The target is a 4Fe-4S binding protein from Chloroflexota, or possibly one domain of it, with the sequence MKFLAHKQEICDGCRKCEEVCSQLYFKTTDRNYSAIRINNNFNTYHAKKCTQCGECINMCTANAIYRDRNGVVRIDKKLCVGCMGCVGFCTELVMFYNDDQPTPFKCVACGACVKACPKHALEILVSQA

The starting design is a 63-residue minibinder with the sequence SLKELIRIYIELEEREAHIIRVIRRIRRRHGDKYRYVIEPLEKLLRRVRREMRMVRELIIRLA

Here is the predicted structure of the unmutated complex.
């Protein structure tokens, strides 16, 4: 299973990862379009991003959510009906949406933020599966 | 610890607000078309609120 990992002890909170993600997928610097969100908890920076747990697959009645061959959970935009159930059920609160978009979105472990991080606080990992 | 309980309570507040916002969006955009999605979300919301009450009580006992 391929997923994005974050080393909070190295992260300085610069948020370049958010800019790269929003720019790549939505052509904007608006961080509400980023699938990774950096939270500051008393100068400790935590990255909120999809863990690829796959719970949303079972909740999608349109069968639009699937796991690809790398273990990455993906949304088929042709099948998605925009009901937003997966957004509401996500326990990690990392299935995002915006009012101007018909479908939700999440981290797909693409690695663009890894390349952009000046402190090297991010990496793409593969778990045993 | 009291600090950990406060953190958990804040996370539950975030979940509560999130579920409310999603239900409102579904109704705004689709009316009752997705009632079969809304009803389980309302059940989840009630569970989150129960957990918030439990955690709040523990915080009060430790404070």
């Amino acid at each position: 299973m391929k997923f994005l990992a974050h080393k909070q002890e190295i992260c300085d909170g610069c948020r370049k990862c958010e800019e790269v993600c929003s720019q790549l997928y939505f052509k904007t610097t608006d961080r509400n379009y980023s699938a990774i969100r950096i939270n500051n908890n008393f100068n400790t920076y935590h990255a909120k991003k999809c863990t690829q747990c796959g719970e949303c697959i079972n909740m999608c009645t349109a069968n639009a959510i699937y796991r690809d061959r790398n273990g990455v959970v993906r949304i088929d935009k042709k099948l998605c009906v925009g009901c937003m159930g997966c957004v509401g059920f996500c326990t990690e609160l990392v299935m995002f949406y915006n009012d101007d978009q018909p479908t939700p979105f999440k981290c797909v472990a693409c690695g663009a933020c890894v390349k952009a991080c000046p402190k090297h606080a991010l990496e793409i990992l593969v778990s045993q599966a | 610890s009291l600090k950990e309980l406060i953190r958990i309570y804040i996370e539950l507040e975030e979940r509560e607000a999130h579920i409310i916002r999603v239900i409102r969006r579904i109704r705004r955009r689709h009316g009752d078309k997705y009632r079969y999605v809304i009803e389980p979300l309302e059940k989840l919301l009630r569970r989150v609120r129960r957990e918030m009450r439990m955690v709040r009580e523990l915080i009060i006992r430790l404070a």

The site centres on target residues V81 to P102, a stretch of loop, helix and strand. From the binder's first helix, R15 and H18 lie against target L93, V22 against M84, V87 and G88, and R25 and R29 pair with D99. From its second helix, P40, L41 and L44 gather around target F89. All structures and outcomes here come from computation, not from an assay. Each mutant is compared with the reference, the best design up to that point.

The mutation V22A makes predicted affinity much lower. Binder V22 rests on target M84, V87 and G88, and with alanine no reliable binding pose emerges. Removing the two methyl groups probably leaves this central patch underfilled.

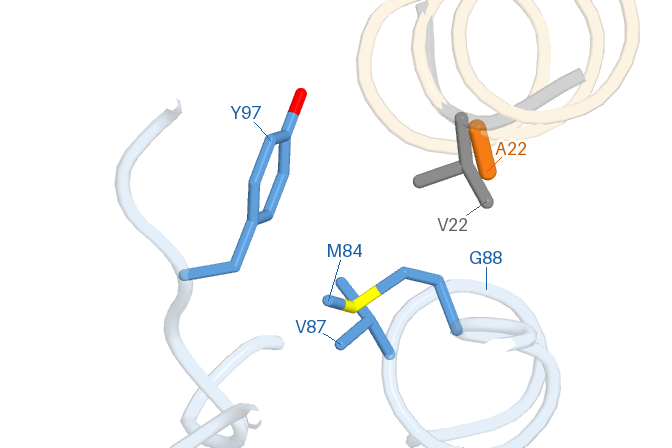
V22A laid onto the reference pose near target M84, V87, G88 and Y97, with the old side chain gray, the new one orange and target residues blue. These views use one predicted model apiece and draw its polar contacts as dashes; only those that persist from model to model count as bonds in the text.

With I19N, predicted affinity is higher, and this mutant becomes the reference. Both residues only graze target G88, so the local contact does not explain the gain. Elsewhere, binder R15 gains a hydrogen bond to the target backbone at T91, and R25 at N98 and Q101, while R29 loses its salt bridge to D99. The helix may be seated a little differently.

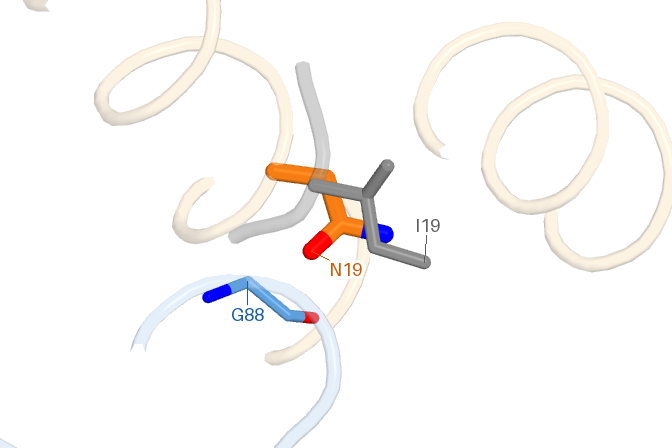
I19N beside target G88.

Together, R25M, Y34H and L41N are predicted to destabilize the complex greatly. Methionine keeps binder R25's packing on target M84 and Y97 but cannot donate its hydrogen bonds to N98 and Q101, which binder R29 takes over. H34 retains target C83 but loses V81, and the polar N41 hardly reaches G88 and F89, where leucine packed. Any of these losses could contribute.

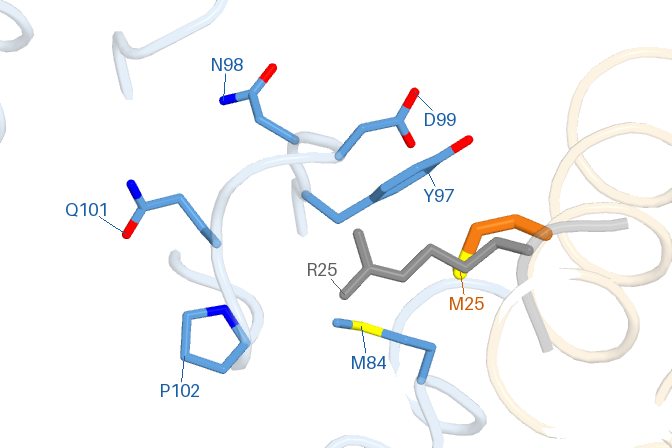
R25M with target M84, Y97, N98, D99, Q101 and P102.

The mutant carrying V22L, P40A and L41Y is far less likely to bind, by the model. It has no dependable pose. In the reference, binder V22 meets target V87 and G88, and P40 and L41 meet F89. Larger side chains at 22 and 41 may crowd this close fit, although the mutations cannot be separated.

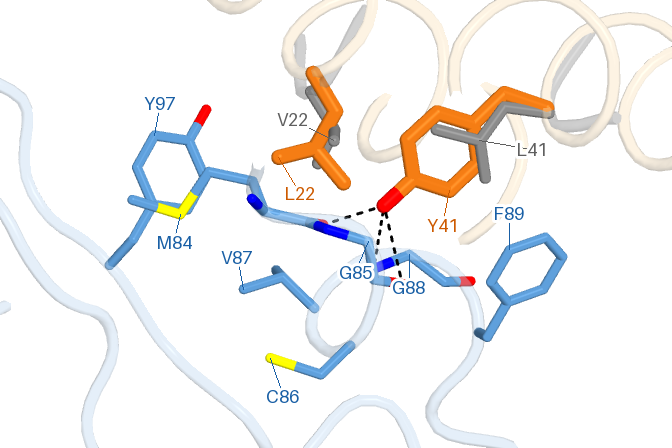
L41Y and V22L near target M84, V87, G88 and F89.

E11Y, H18N and L62A in combination are predicted to stabilize the complex, and all three pass into the new reference. Binder E11 had no lasting contact, whereas tyrosine packs on target L93 and hydrogen-bonds to the T91 backbone. N18 preserves histidine's bond to the target V87 backbone and its packing on L93, though not on V87. Position 62 stays off the interface. Binder R15 and R21 also gain hydrogen bonds with target F89 and Y97. The added tyrosine contacts are a plausible cause, but no mutant isolates them.

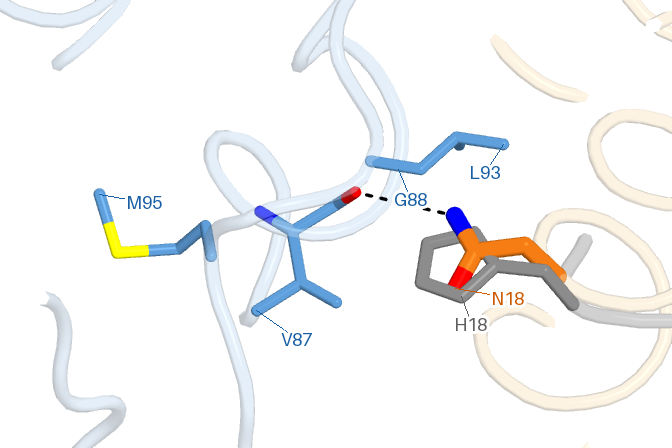
H18N with target V87, G88, L93 and M95.

I26N leaves predicted affinity about the same, and the reference keeps isoleucine. Packing on target C83 gives way to a hydrogen bond with its backbone. Binder R25 trades a bond to target N98 for one to G82, and V22 loses touch with G88. The gains and losses appear to balance.

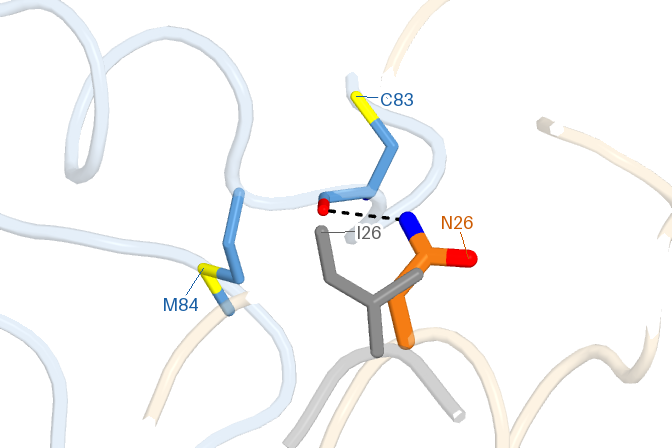
I26N beside target C83 and M84.

By the model, I10R makes binding neither more nor less likely, and it is not retained. Binder I10 has no stable contact and arginine merely brushes target F42, as suits a position outside the main interface.

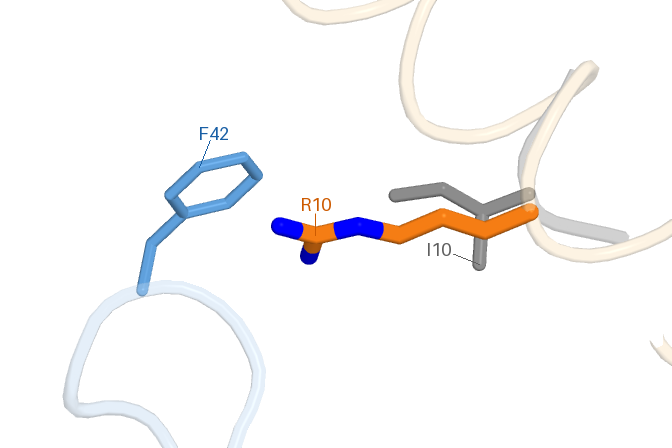
I10R near target F42.

Predicted affinity is lower with R15L. Leucine still packs on target L93 but cannot replace the arginine's hydrogen bonds to the backbone of F89 and C90. Binder E14 also loses its salt bridge to target K48, and R21 and R25 lose bonds to Y97 and N98. The arginine's polar tip may therefore help position the whole helix.

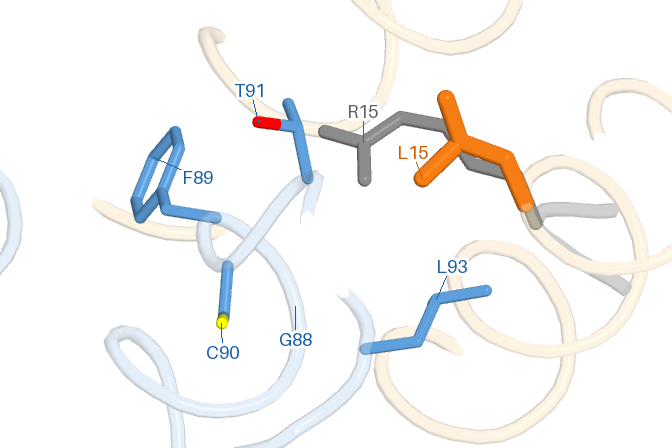
R15L with target F89, C90, T91 and L93.

Combining E14I, R28K and L41R makes binding much less likely in the model. No credible pose remains. In the reference, binder E14 pairs with target K48, R28 pairs with D99, and L41 packs on G88 and F89. Lysine keeps the charge at 28, so the likelier causes are the lost acid at 14 and the new charge on a nonpolar patch at 41.

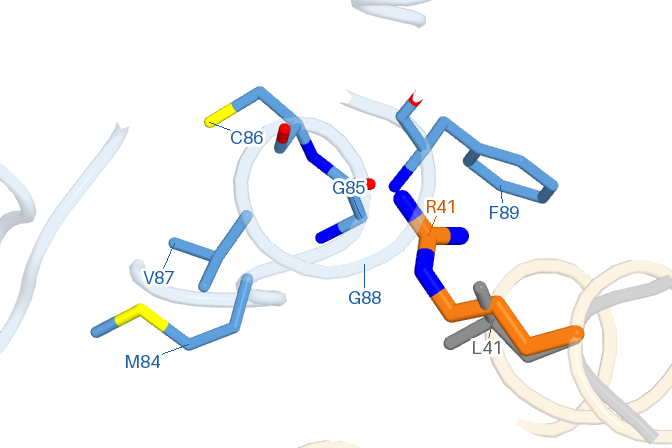
L41R laid onto the reference pose near target G85, G88 and F89.

Y11F, R25S and H30N together lower predicted affinity. Binder F11 packs on target E92 and L93 but lacks the tyrosine hydroxyl and loses the bond to T91. S25 hydrogen-bonds to target Y97 and D99, yet gives up arginine's salt bridge, its backbone bonds and its packing on M84. N30 no longer bonds to the target G82 backbone. The cost may be spread over all three positions.

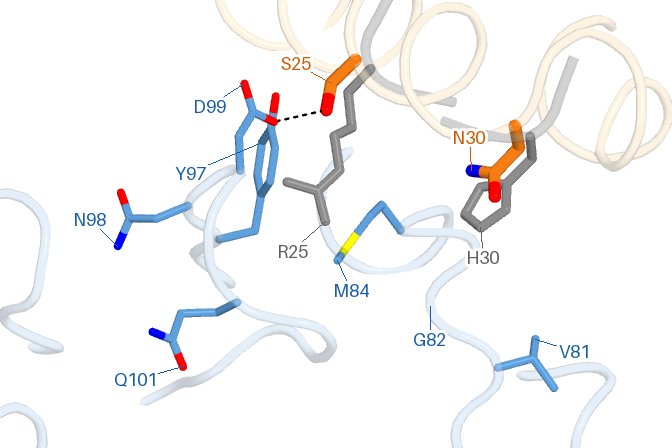
R25S and H30N with target G82, M84, Y97, N98, D99 and Q101.

The mutant with Y11G, R25F and R29F is predicted to destabilize the complex. Binder G11 loses target T91 and L93 altogether. F25 still packs on target M84 and Y97 but makes none of arginine's polar contacts, and F29 loses the bond to the D99 backbone. Aromatic rings seem poorly matched to this acidic loop, though the missing tyrosine may matter as much.

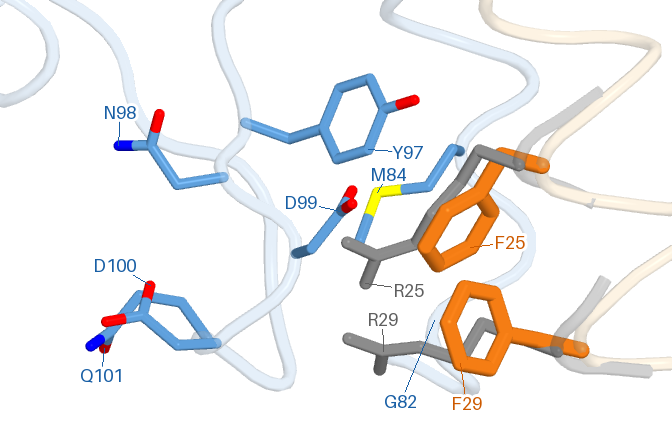
R25F and R29F with target M84, Y97, N98, D99 and Q101.

For E14N, I26Y and V37I, predicted affinity falls sharply. Binder Y26 and I37 both maintain the packing on target C83, but the neutral N14 loses the salt bridge to K48. Binder Y11 and R15 also come away from target L93, and V22 from G88. The lost charge pair is one candidate cause, and added bulk around target C83 is another.

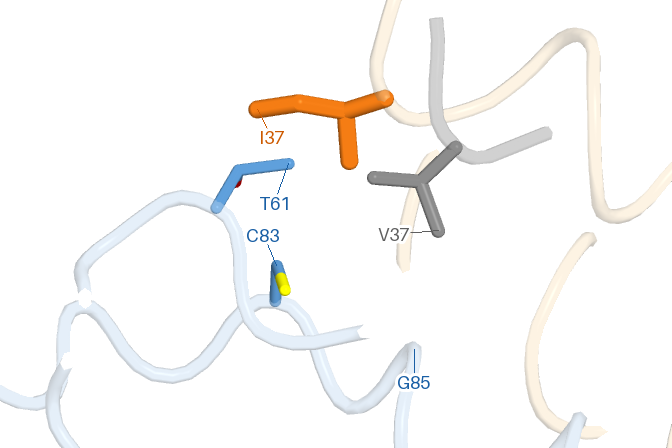
V37I with target T61, C83 and G85.

E14F alone gives a much lower predicted affinity. Phenylalanine cannot pair with target K48 and only skims L93, while binder R15 and R25 lose bonds to the target backbone at C90 and N98. This single mutation shows that position 14 matters in itself, most plausibly through its negative charge.

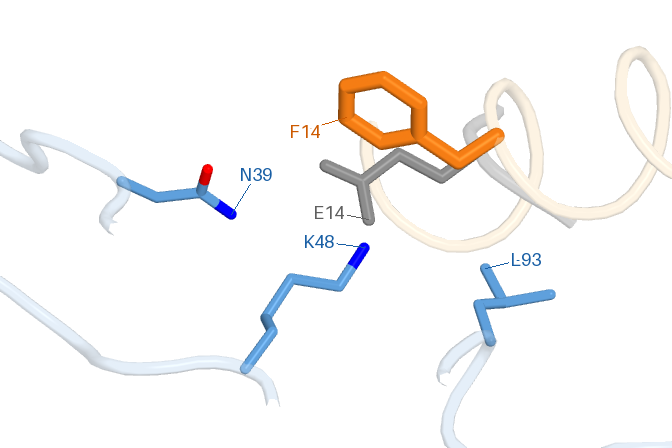
E14F with target N39, K48 and L93.

L44R is predicted to destabilize the complex strongly. Arginine keeps the packing on target F89 and adds a hydrogen bond to its backbone, while binder V37 loses target C83. These contacts do not readily explain so large a drop. Placing a charge against an aromatic surface may cost more in lost hydration than the new bond repays.

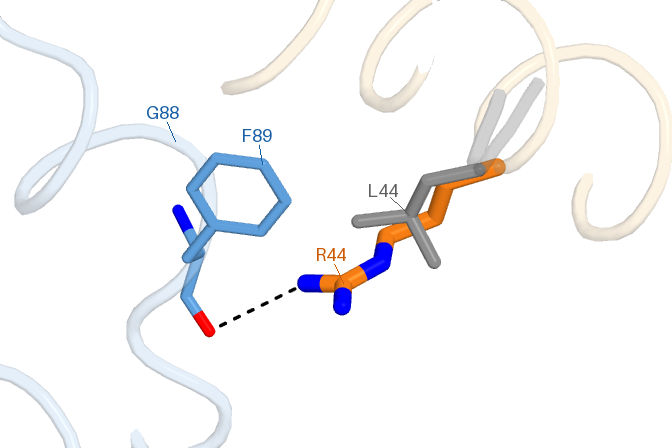
L44R beside target G88 and F89.

With E14Q, R21Y and L44R, the design is far less likely to bind, by the model. Binder Q14 resembles glutamate in shape but is uncharged and loses target K48. Y21 still packs on target Y97 but exchanges the hydrogen bonds there for one to D99. R44 again bonds to the target F89 backbone. Since L44R is so costly alone, the other two mutations cannot be judged here.

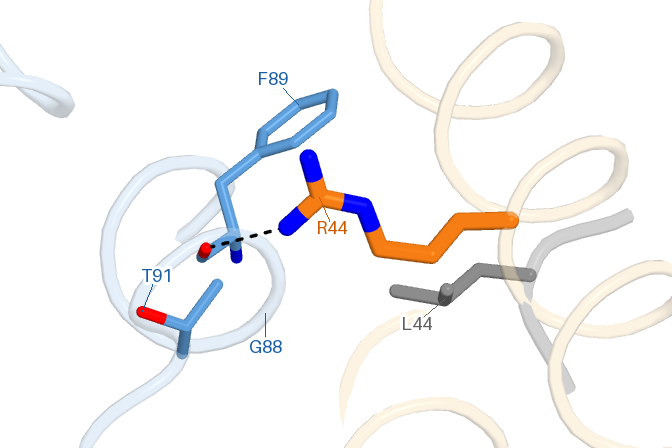
L44R in the triple mutant, with target G88, F89 and T91.

E14N, N18F and N19S bring a steep drop in predicted affinity. The pose becomes too uncertain to read. Binder N14 lacks the charge that paired with target K48, and F18 cannot supply asparagine's side-chain hydrogen bond to the V87 backbone. Position 19 had only a glancing contact with target G88, and the part serine plays is unknown.

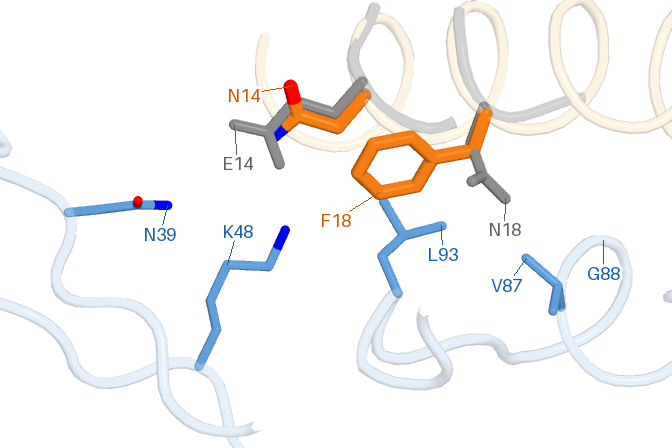
N18F and E14N laid onto the reference pose near target K48, V87, G88 and L93.

The combination of Y11T, R15Y and N19H is predicted to leave the complex much less stable. Binder T11 no longer reaches the target. Y15 packs on target T91 and L93 and bonds to the T91 backbone, but loses arginine's bonds to F89 and C90. H19 adds a bond to the target G88 backbone. The new contacts apparently fail to compensate for those lost.

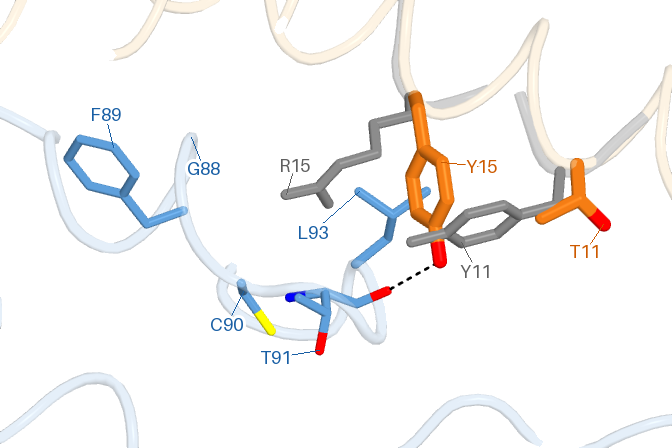
R15Y and Y11T with target F89, C90, T91 and L93.

The best design carries E11Y, H18N, I19N and L62A. Its predicted affinity is much higher than that of the starting design, and its interface is modelled with confidence. Its sequence is SLKELIRIYIYLEEREANNIRVIRRIRRRHGDKYRYVIEPLEKLLRRVRREMRMVRELIIRAA

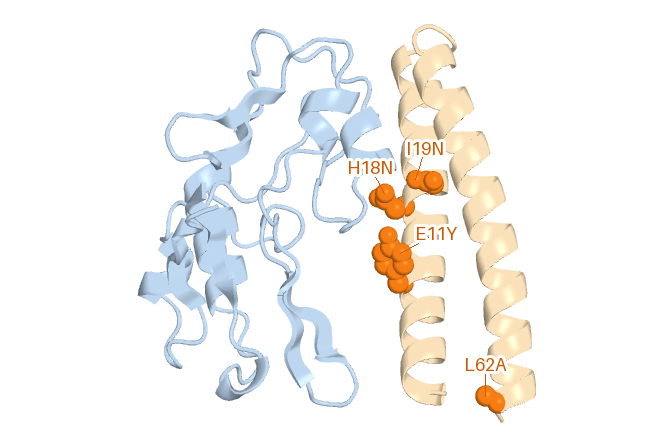
The final complex, with the target pale blue, the binder pale orange and the side chains that differ from the start as orange spheres.

For this target, the predictions favor a closely fitted nonpolar centre bordered by charge pairs and hydrogen bonds to exposed backbone. Single mutations give the firmest guidance. They favor glutamate at binder position 14 opposite target K48, arginine at 15 for the backbone of F89 and C90, valine at 22 over M84, V87 and G88, and leucine at 44 against F89. Asparagine is preferred to isoleucine at 19, whereas 10 and 26 each tolerate a polar replacement.

Less directly, the combined mutants favor tyrosine at binder position 11 for target T91 and L93, a hydrogen-bond donor at 18 for the V87 backbone, arginine at 25 for the loop around D99, and leucine at 41 against G88 and F89. The predictions argue against removing the acid at 14, shrinking 22, setting positive charge against target F89, and giving up arginine's polar contacts at 15 or 25 for packing alone.